The two proteins in this story, each written from its first residue to its last:

Target, the ribonuclease P protein component from *Campylobacter corcagiensis* (possibly one domain of it): MGGLVEFSPVKSQEFSIVYEKAKKWHCDPAVVYYLASSDNKFGVIASKKIGNAVKRNRAKRVVRAAFLELKDRLKPGIYVIITRANINDMEFSSVVKSLKWSFKRLEAEK

Starting binder, a 114-residue nanobody: DVQLQESGGGLVQAGGSLRLSCAASGSVDDFIVQGWWRQAPGKEREFVARILINGSIKLADSVKGRFTISIDSAENTLALQMNRLKPEDTAVYYCFADEVGEYWGQGTQVTVSS

In silico complex, binder last:
Amino acid sequence: MGGLVEFSPVKSQEFSIVYEKAKKWHCDPAVVYYLASSDNKFGVIASKKIGNAVKRNRAKRVVRAAFLELKDRLKPGIYVIITRANINDMEFSSVVKSLKWSFKRLEAEK
Amino acid sequence: DVQLQESGGGLVQAGGSLRLSCAASGSVDDFIVQGWWRQAPGKEREFVARILINGSIKLADSVKGRFTISIDSAENTLALQMNRLKPEDTAVYYCFADEVGEYWGQGTQVTVSS
Repeated sequence: MGGLVEFSPVKSQEFSIVYEKAKKWHCDPAVVYYLASSDNKFGVIASKKIGNAVKRNRAKRVVRAAFLELKDRLKPGIYVIITRANINDMEFSSVVKSLKWSFKRLEAEK
Repeated sequence: DVQLQESGGGLVQAGGSLRLSCAASGSVDDFIVQGWWRQAPGKEREFVARILINGSIKLADSVKGRFTISIDSAENTLALQMNRLKPEDTAVYYCFADEVGEYWGQGTQVTVSS
């Protein structure tokens, strides 16, 4: 299931740049940022509102898994996804659909 | 909707210090960004400082080394510590935050006399 495209982690300083320059889209499980770039980078931030560390780490794993499903359809760039509280109440397929829609709205799909 | 209310403004002599606070009706731990902008008479609103949800801080060049931005989760407030104030720092200071949309406070006056 893994794709041919590799994404490296987004560093803290890089999120500052993404926040300032990137397009964003709000969906039920997340706020999605996309900044076009020749470098492929991906990062996940979990809101404290989600709950304790266990719940936040689960939310991050869900987003990473959903991103893995979608990444080979995406244009090059820097992707940051900030999870929202209700992600842990959503089925995985619904999270994937929401993120796919967000990438389409951000014009991030190939 | 999030409500933001600034406090701590006032009149101070050059070289002095002030601490501004911004109380929020929503949790300060959930804002994607929160910070301070200021507007001097006859000028456009300008950036002062902000903290992103990942903890990353940015300060305007004009205030680096003099101002410190911080979050007090226990009090649910955002703070701006302003040291070595100059007359050029005179302005109305606005708290702002972004979560689902941008929210602004009403502003607090800071006046620095020479």

Residues are counted straight along each chain as shown, so the binder's numbers don't follow an antibody numbering scheme. In bacteria, this target protein partners the catalytic RNA that trims precursor tRNAs.

The site combines a greasy patch with a charged rim. One helix contributes S12, F15, S16, Y19 and E20. Neighboring strands add K24, H26, V31, Y33, I45 and I82, while S47, K48, K49 and R84 sit around the edges.

The starting nanobody met this surface with all three of its binding loops. In the first, I32 and V33 lay against Y19, with I32 also reaching V31 and I82, while D29 and D30 faced the lysines K48 and K49. In the second, L52 and I53 covered the greasy patch, N54 and S56 hydrogen-bonded to the helix serines, and R50 and K58 both paired with E20. In the third, D98 formed a salt bridge with K24.

All the structures and binding outcomes below were computed by a structure prediction model; none was measured in an assay, so whether any of these designs really binds is unknown.

### Design 1: L52T

The first mutation changed L52, in the second loop, to threonine. The leucine had rested against the target's F15, S16 and Y19, offering a purely greasy side chain to the helix.

Upon L52T, the complex with the target was predicted to form as readily as before, so the starting sequence remained the best design so far. T52 kept only F15. Around it, the binder's R50 gained a hydrogen bond to the backbone of S16 and I32 reached F15, while N54 lost its contacts with S12 and F15 but found I45. These gains and losses may have roughly offset one another.

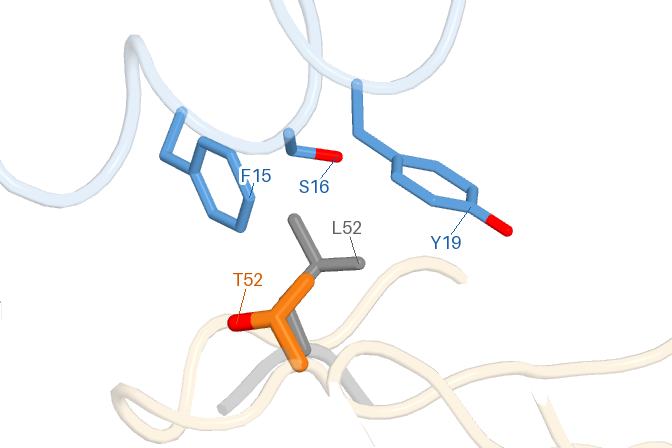
The L52T mutation near target residues F15, S16 and Y19, with the old side chain in gray, the new one in orange and the target's residues in blue. Each close-up shows one of several predicted models, with close polar atoms joined by dashes; the description keeps to bonds found in a majority of the models.

### Design 2: V33F

V33 sits in the first loop, where its compact side chain touched the target's Y19. This mutation replaced it with phenylalanine, which is much larger and aromatic.

Computed for V33F: weaker binding to the target. The mutation was dropped. The model could not place F33 with confidence, so there is no reliable new contact to describe. Perhaps the bulky ring had too little room beside Y19.

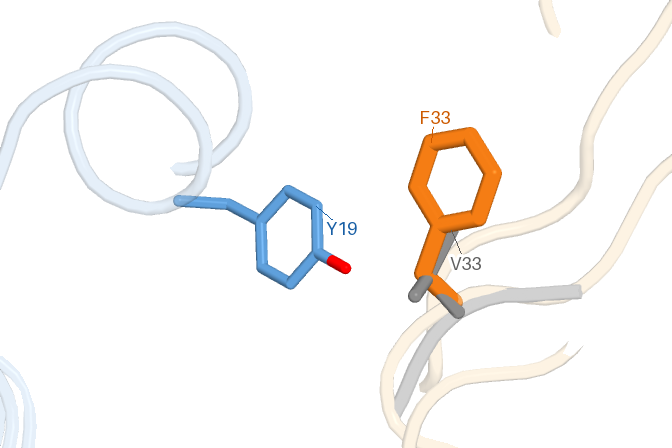
The V33F mutation beside target residue Y19.

### Design 3: S56V

S56, in the second loop, hydrogen-bonded to S16 on the target helix. Valine is similar in size but cannot make a side-chain hydrogen bond.

Here S56V raised binding, by prediction, and it was carried forward as the new best design so far. V56 rested against S12 instead. Nearby, N54 now hydrogen-bonded to the backbone of S12, and D98 gained a hydrogen bond to Y19, though N54 and I53 both lost touch with F15. The greasier side chain may simply suit this spot better, but the shifts around it make the cause uncertain.

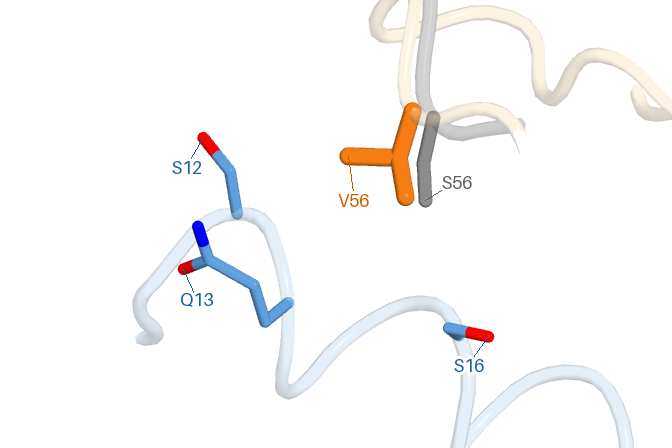
The S56V mutation near target residues S12, Q13 and S16.

### Design 4: N54S

With V56 in place, N54 held the backbone of the target's S12 through a hydrogen bond. The next mutation made it serine, which is still polar but shorter.

The sequence containing N54S was predicted to bind the target much more loosely, and N54 was kept. S54 had no confidently modelled position. A likely reading is that serine was too short to replace what asparagine did here.

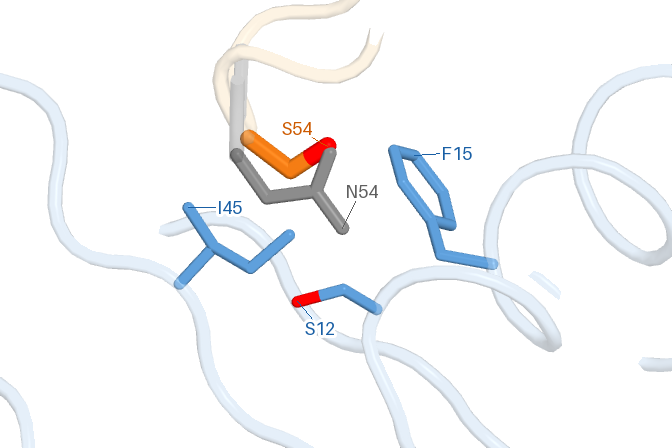
The N54S mutation near target residues S12, F15 and I45.

### Design 5: E102F

E102 lies toward the end of the third loop and had no steady contact with the target. Phenylalanine swapped its negative charge for a large aromatic ring.

Shown here is this binder carrying E102F, which was predicted to match the running best in binding the target. The best design so far kept its glutamate. F102 only grazed Y19, and so slight a contact may have been too little to matter.

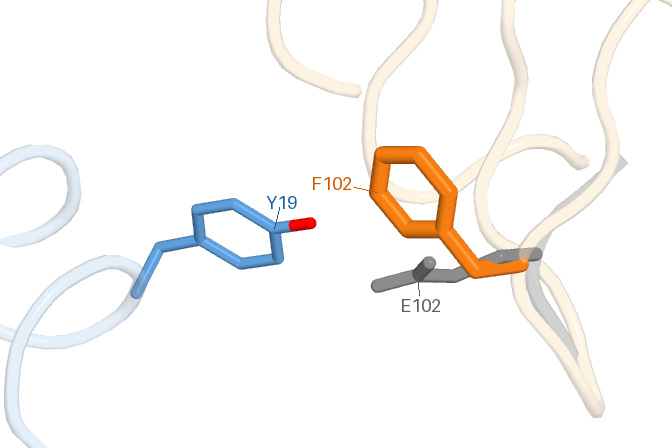
The E102F mutation near target residue Y19.

### Design 6: V33L

This design returned to position 33, where valine still touched Y19. Leucine is also greasy, and slightly larger.

Here is the predicted call for V33L: binding was flat, and valine stayed. L33 touched Y19 just as V33 had, which fits the unchanged result. One extra carbon was apparently tolerated where the ring of phenylalanine had not been.

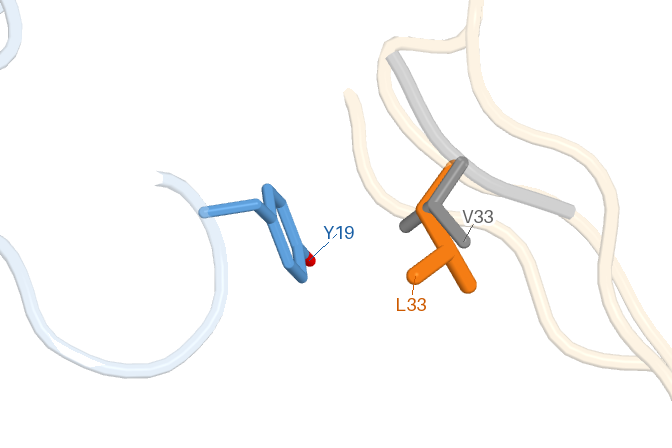
The V33L mutation beside target residue Y19.

### Design 7: V100I

V100, in the third loop, made only slight contact with the target's H26 and R84. Isoleucine extended the same greasy character by one carbon.

Upon V100I, the complex with the target was predicted to form as readily as before, and V100 was retained. I100 made the same faint contacts. The neighboring E99 gained a hydrogen bond from its own backbone to H26, but that brought no predicted benefit.

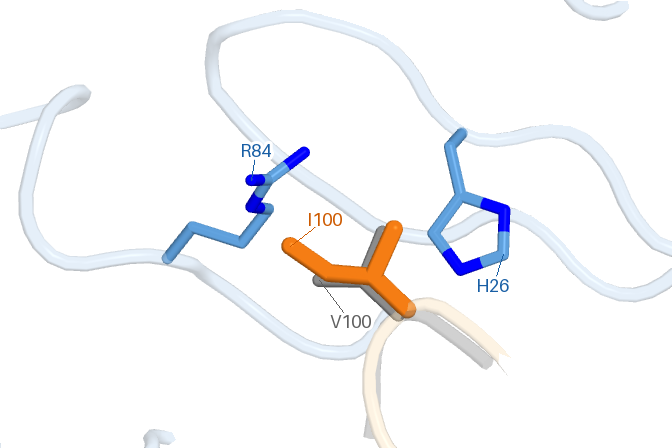
The V100I mutation near target residues H26 and R84.

### Design 8: I32L

I32 was the first loop's main greasy anchor, set against Y19, V31 and I82. Leucine has the same number of carbons, branched at a different point.

Computed for I32L: weaker binding to the target. Isoleucine stayed. L32 held on to V31 and I82 but lost Y19, and D98 lost its hydrogen bond to Y19 as well. The poorer hold on that tyrosine probably contributed.

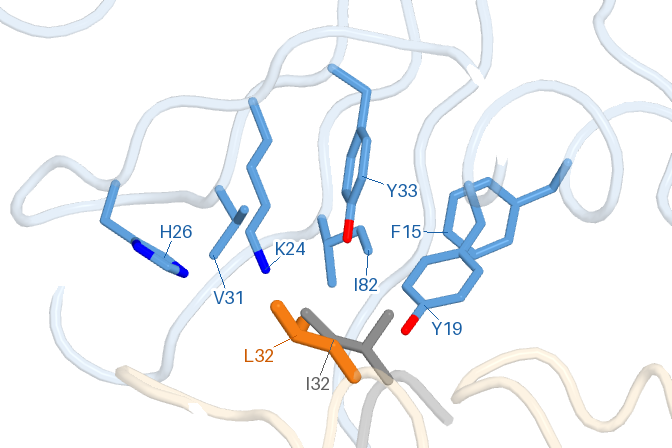
The I32L mutation among target residues F15, Y19, K24, H26, V31, Y33 and I82.

### Design 9: I53F

I53, in the second loop, lay against the target's I45 and I82. Phenylalanine kept the position greasy but made it larger and flat.

Here I53F lowered binding sharply, by prediction, so it was not adopted. The model gave F53 no confident placement. The ring may have been too big for a spot that isoleucine filled well.

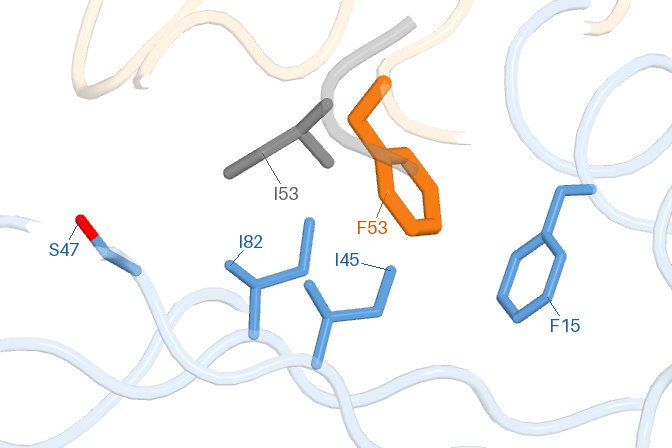
The I53F mutation among target residues F15, I45, S47 and I82.

### Design 10: D98S

D98, in the third loop, had two roles: a salt bridge with K24 and a hydrogen bond to Y19. Serine removed the negative charge.

The sequence containing D98S was predicted to bind the target with unchanged tightness, and aspartate stayed in the best design so far. S98 made only a faint contact with K24, while N54 regained F15. The contacts don't clearly explain why losing a salt bridge cost so little.

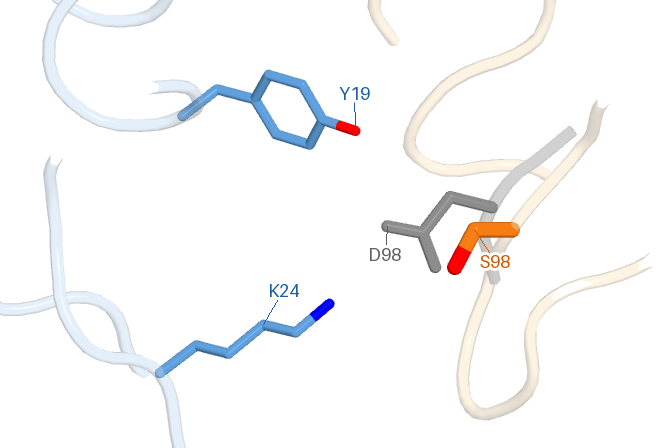
The D98S mutation near target residues Y19 and K24.

### Design 11: V33A

Position 33 came up again, with valine still against Y19. Alanine trimmed the side chain to a single methyl group.

Shown here is this binder carrying V33A, which was predicted to outperform the running best in binding the target by a wide margin. It became the new best design so far, alongside S56V. A33 still touched Y19, and now R50 and D98 rested against that tyrosine too, while I53 reached S47. A smaller side chain may have let its neighbors settle closer.

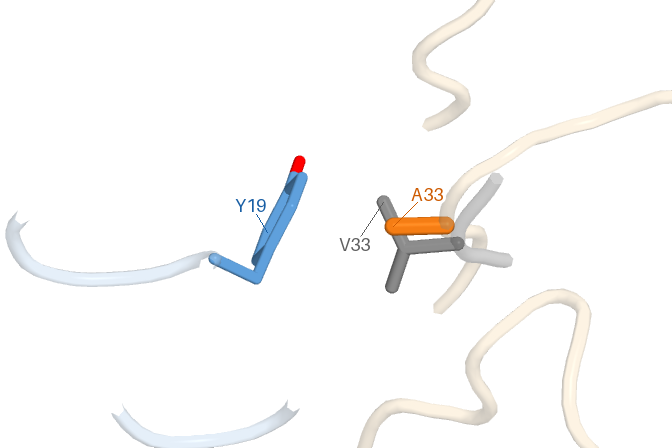
The V33A mutation beside target residue Y19.

### Design 12: V100K

In this updated binder, V100 barely met H26. Lysine replaced a short greasy side chain with a long, positively charged one.

Here is the predicted call for V100K: binding was up, and the mutation joined S56V and V33A in the best design so far. Yet K100 sat close to the target's R84, which is also positive, and like charges normally repel. The contacts offer no explanation for the gain.

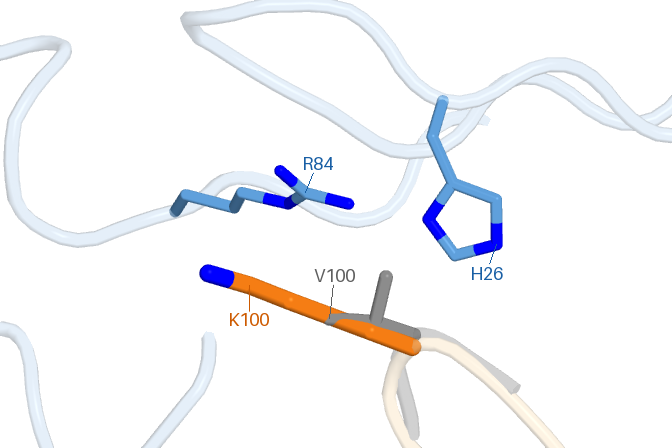
The V100K mutation near target residues H26 and R84.

### Design 13: K58H

K58, at the edge of the second loop, formed a salt bridge with E20. Histidine is shorter and usually carries little positive charge at neutral pH.

Upon K58H, the complex with the target was predicted to form less readily, and lysine was kept. H58 found no steady contact, so the lost salt bridge is the likeliest reason.

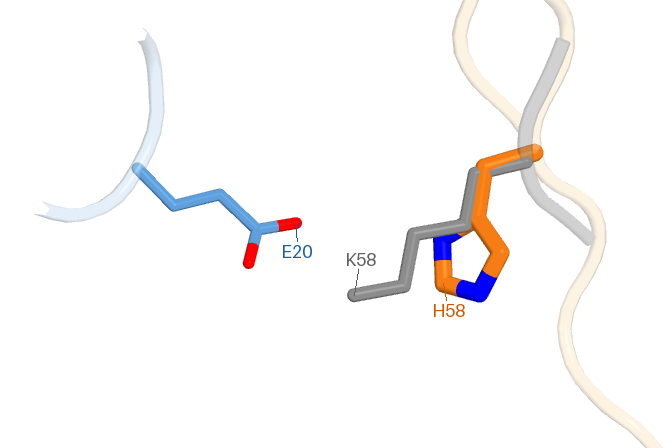
The K58H mutation near target residue E20.

### Design 14: I53Y

By now I53 touched S47 as well as I45 and I82. Tyrosine brought an aromatic ring with a polar hydroxyl group.

Computed for I53Y: far weaker binding to the target. Isoleucine stayed. As with phenylalanine, the new side chain had no confident position, which again suggests that an aromatic ring is too large here.

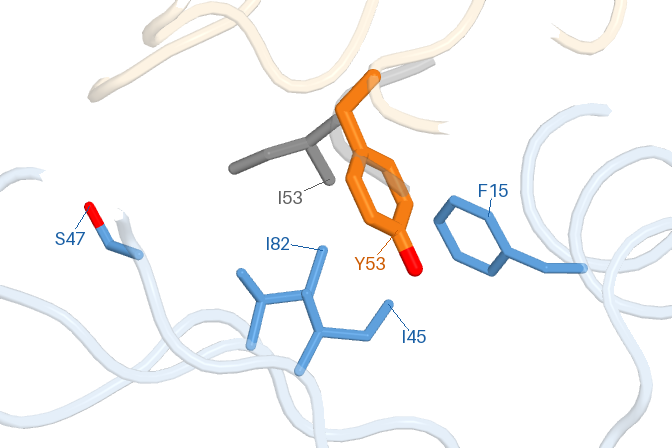
The I53Y mutation among target residues F15, I45, S47 and I82.

### Design 15: R50E

R50 was among the busiest residues in the second loop, with a salt bridge to E20, a hydrogen bond to S16 and contact with Y19. Glutamate reversed its charge.

Here R50E lowered binding severely, by prediction, and arginine was kept. E50 merely brushed Y19, and N54's new contact with I45 did not compensate. Placing a negative charge near the target's negative E20 probably turned attraction into repulsion.

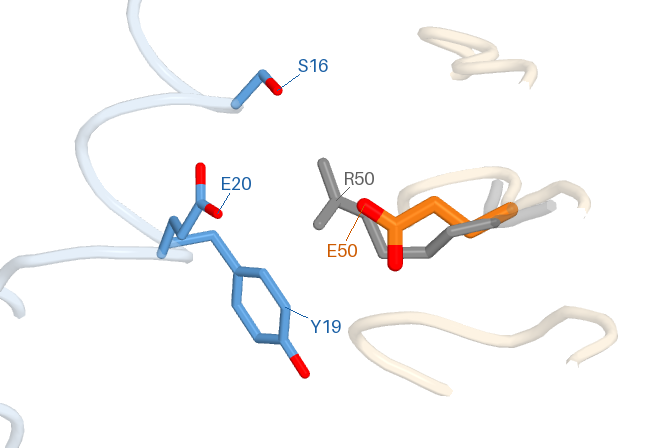
The R50E mutation near target residues S16, Y19 and E20.

### Design 16: I32T

I32 still rested against Y19, V31 and I82. Threonine is also branched, but smaller and more polar.

The sequence containing I32T was predicted to bind the target more loosely, and isoleucine stayed. T32 touched Y19, Y33 and I82 but lost V31. A more polar side chain is probably a poorer match for this greasy pocket.

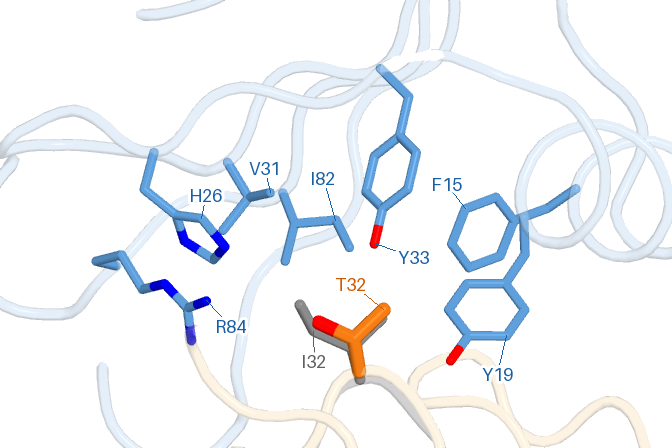
The I32T mutation among target residues F15, Y19, H26, V31, Y33, I82 and R84.

### What this target wants

The overall best design carried S56V, V33A and V100K, and its predicted binding was far better than the starting nanobody's: DVQLQESGGGLVQAGGSLRLSCAASGSVDDFIAQGWWRQAPGKEREFVARILINGVIKLADSVKGRFTISIDSAENTLALQMNRLKPEDTAVYYCFADEKGEYWGQGTQVTVSS

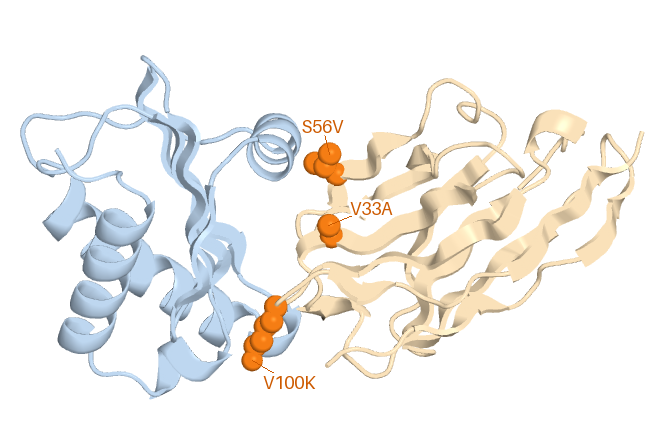
The whole final complex, with the target in pale blue, the binder in pale orange and the side chains that differ from the start as orange spheres.

The predictions favor a greasy center framed by matched charges. At position 32 they favor isoleucine, since both leucine and threonine lowered predicted binding. At position 53 they favor isoleucine over either aromatic tried. Position 33, against Y19, did best with tiny alanine; valine and leucine ranked alike, and phenylalanine fell behind.

Around E20, the predictions favor positive charge: arginine at 50 and lysine at 58. A negative charge at 50 is the clearest thing to avoid. Asparagine at 54 also looks important, as serine was a poor stand-in.

Other lessons are softer. Valine at 56 beat serine, though nearby contacts shifted too. Lysine at 100 helped for reasons the contacts don't show. Positions 52 and 98 each tolerated the one substitution tried, despite losing contacts. D29 and D30, which face K48 and K49, were never varied, so their importance remains untested.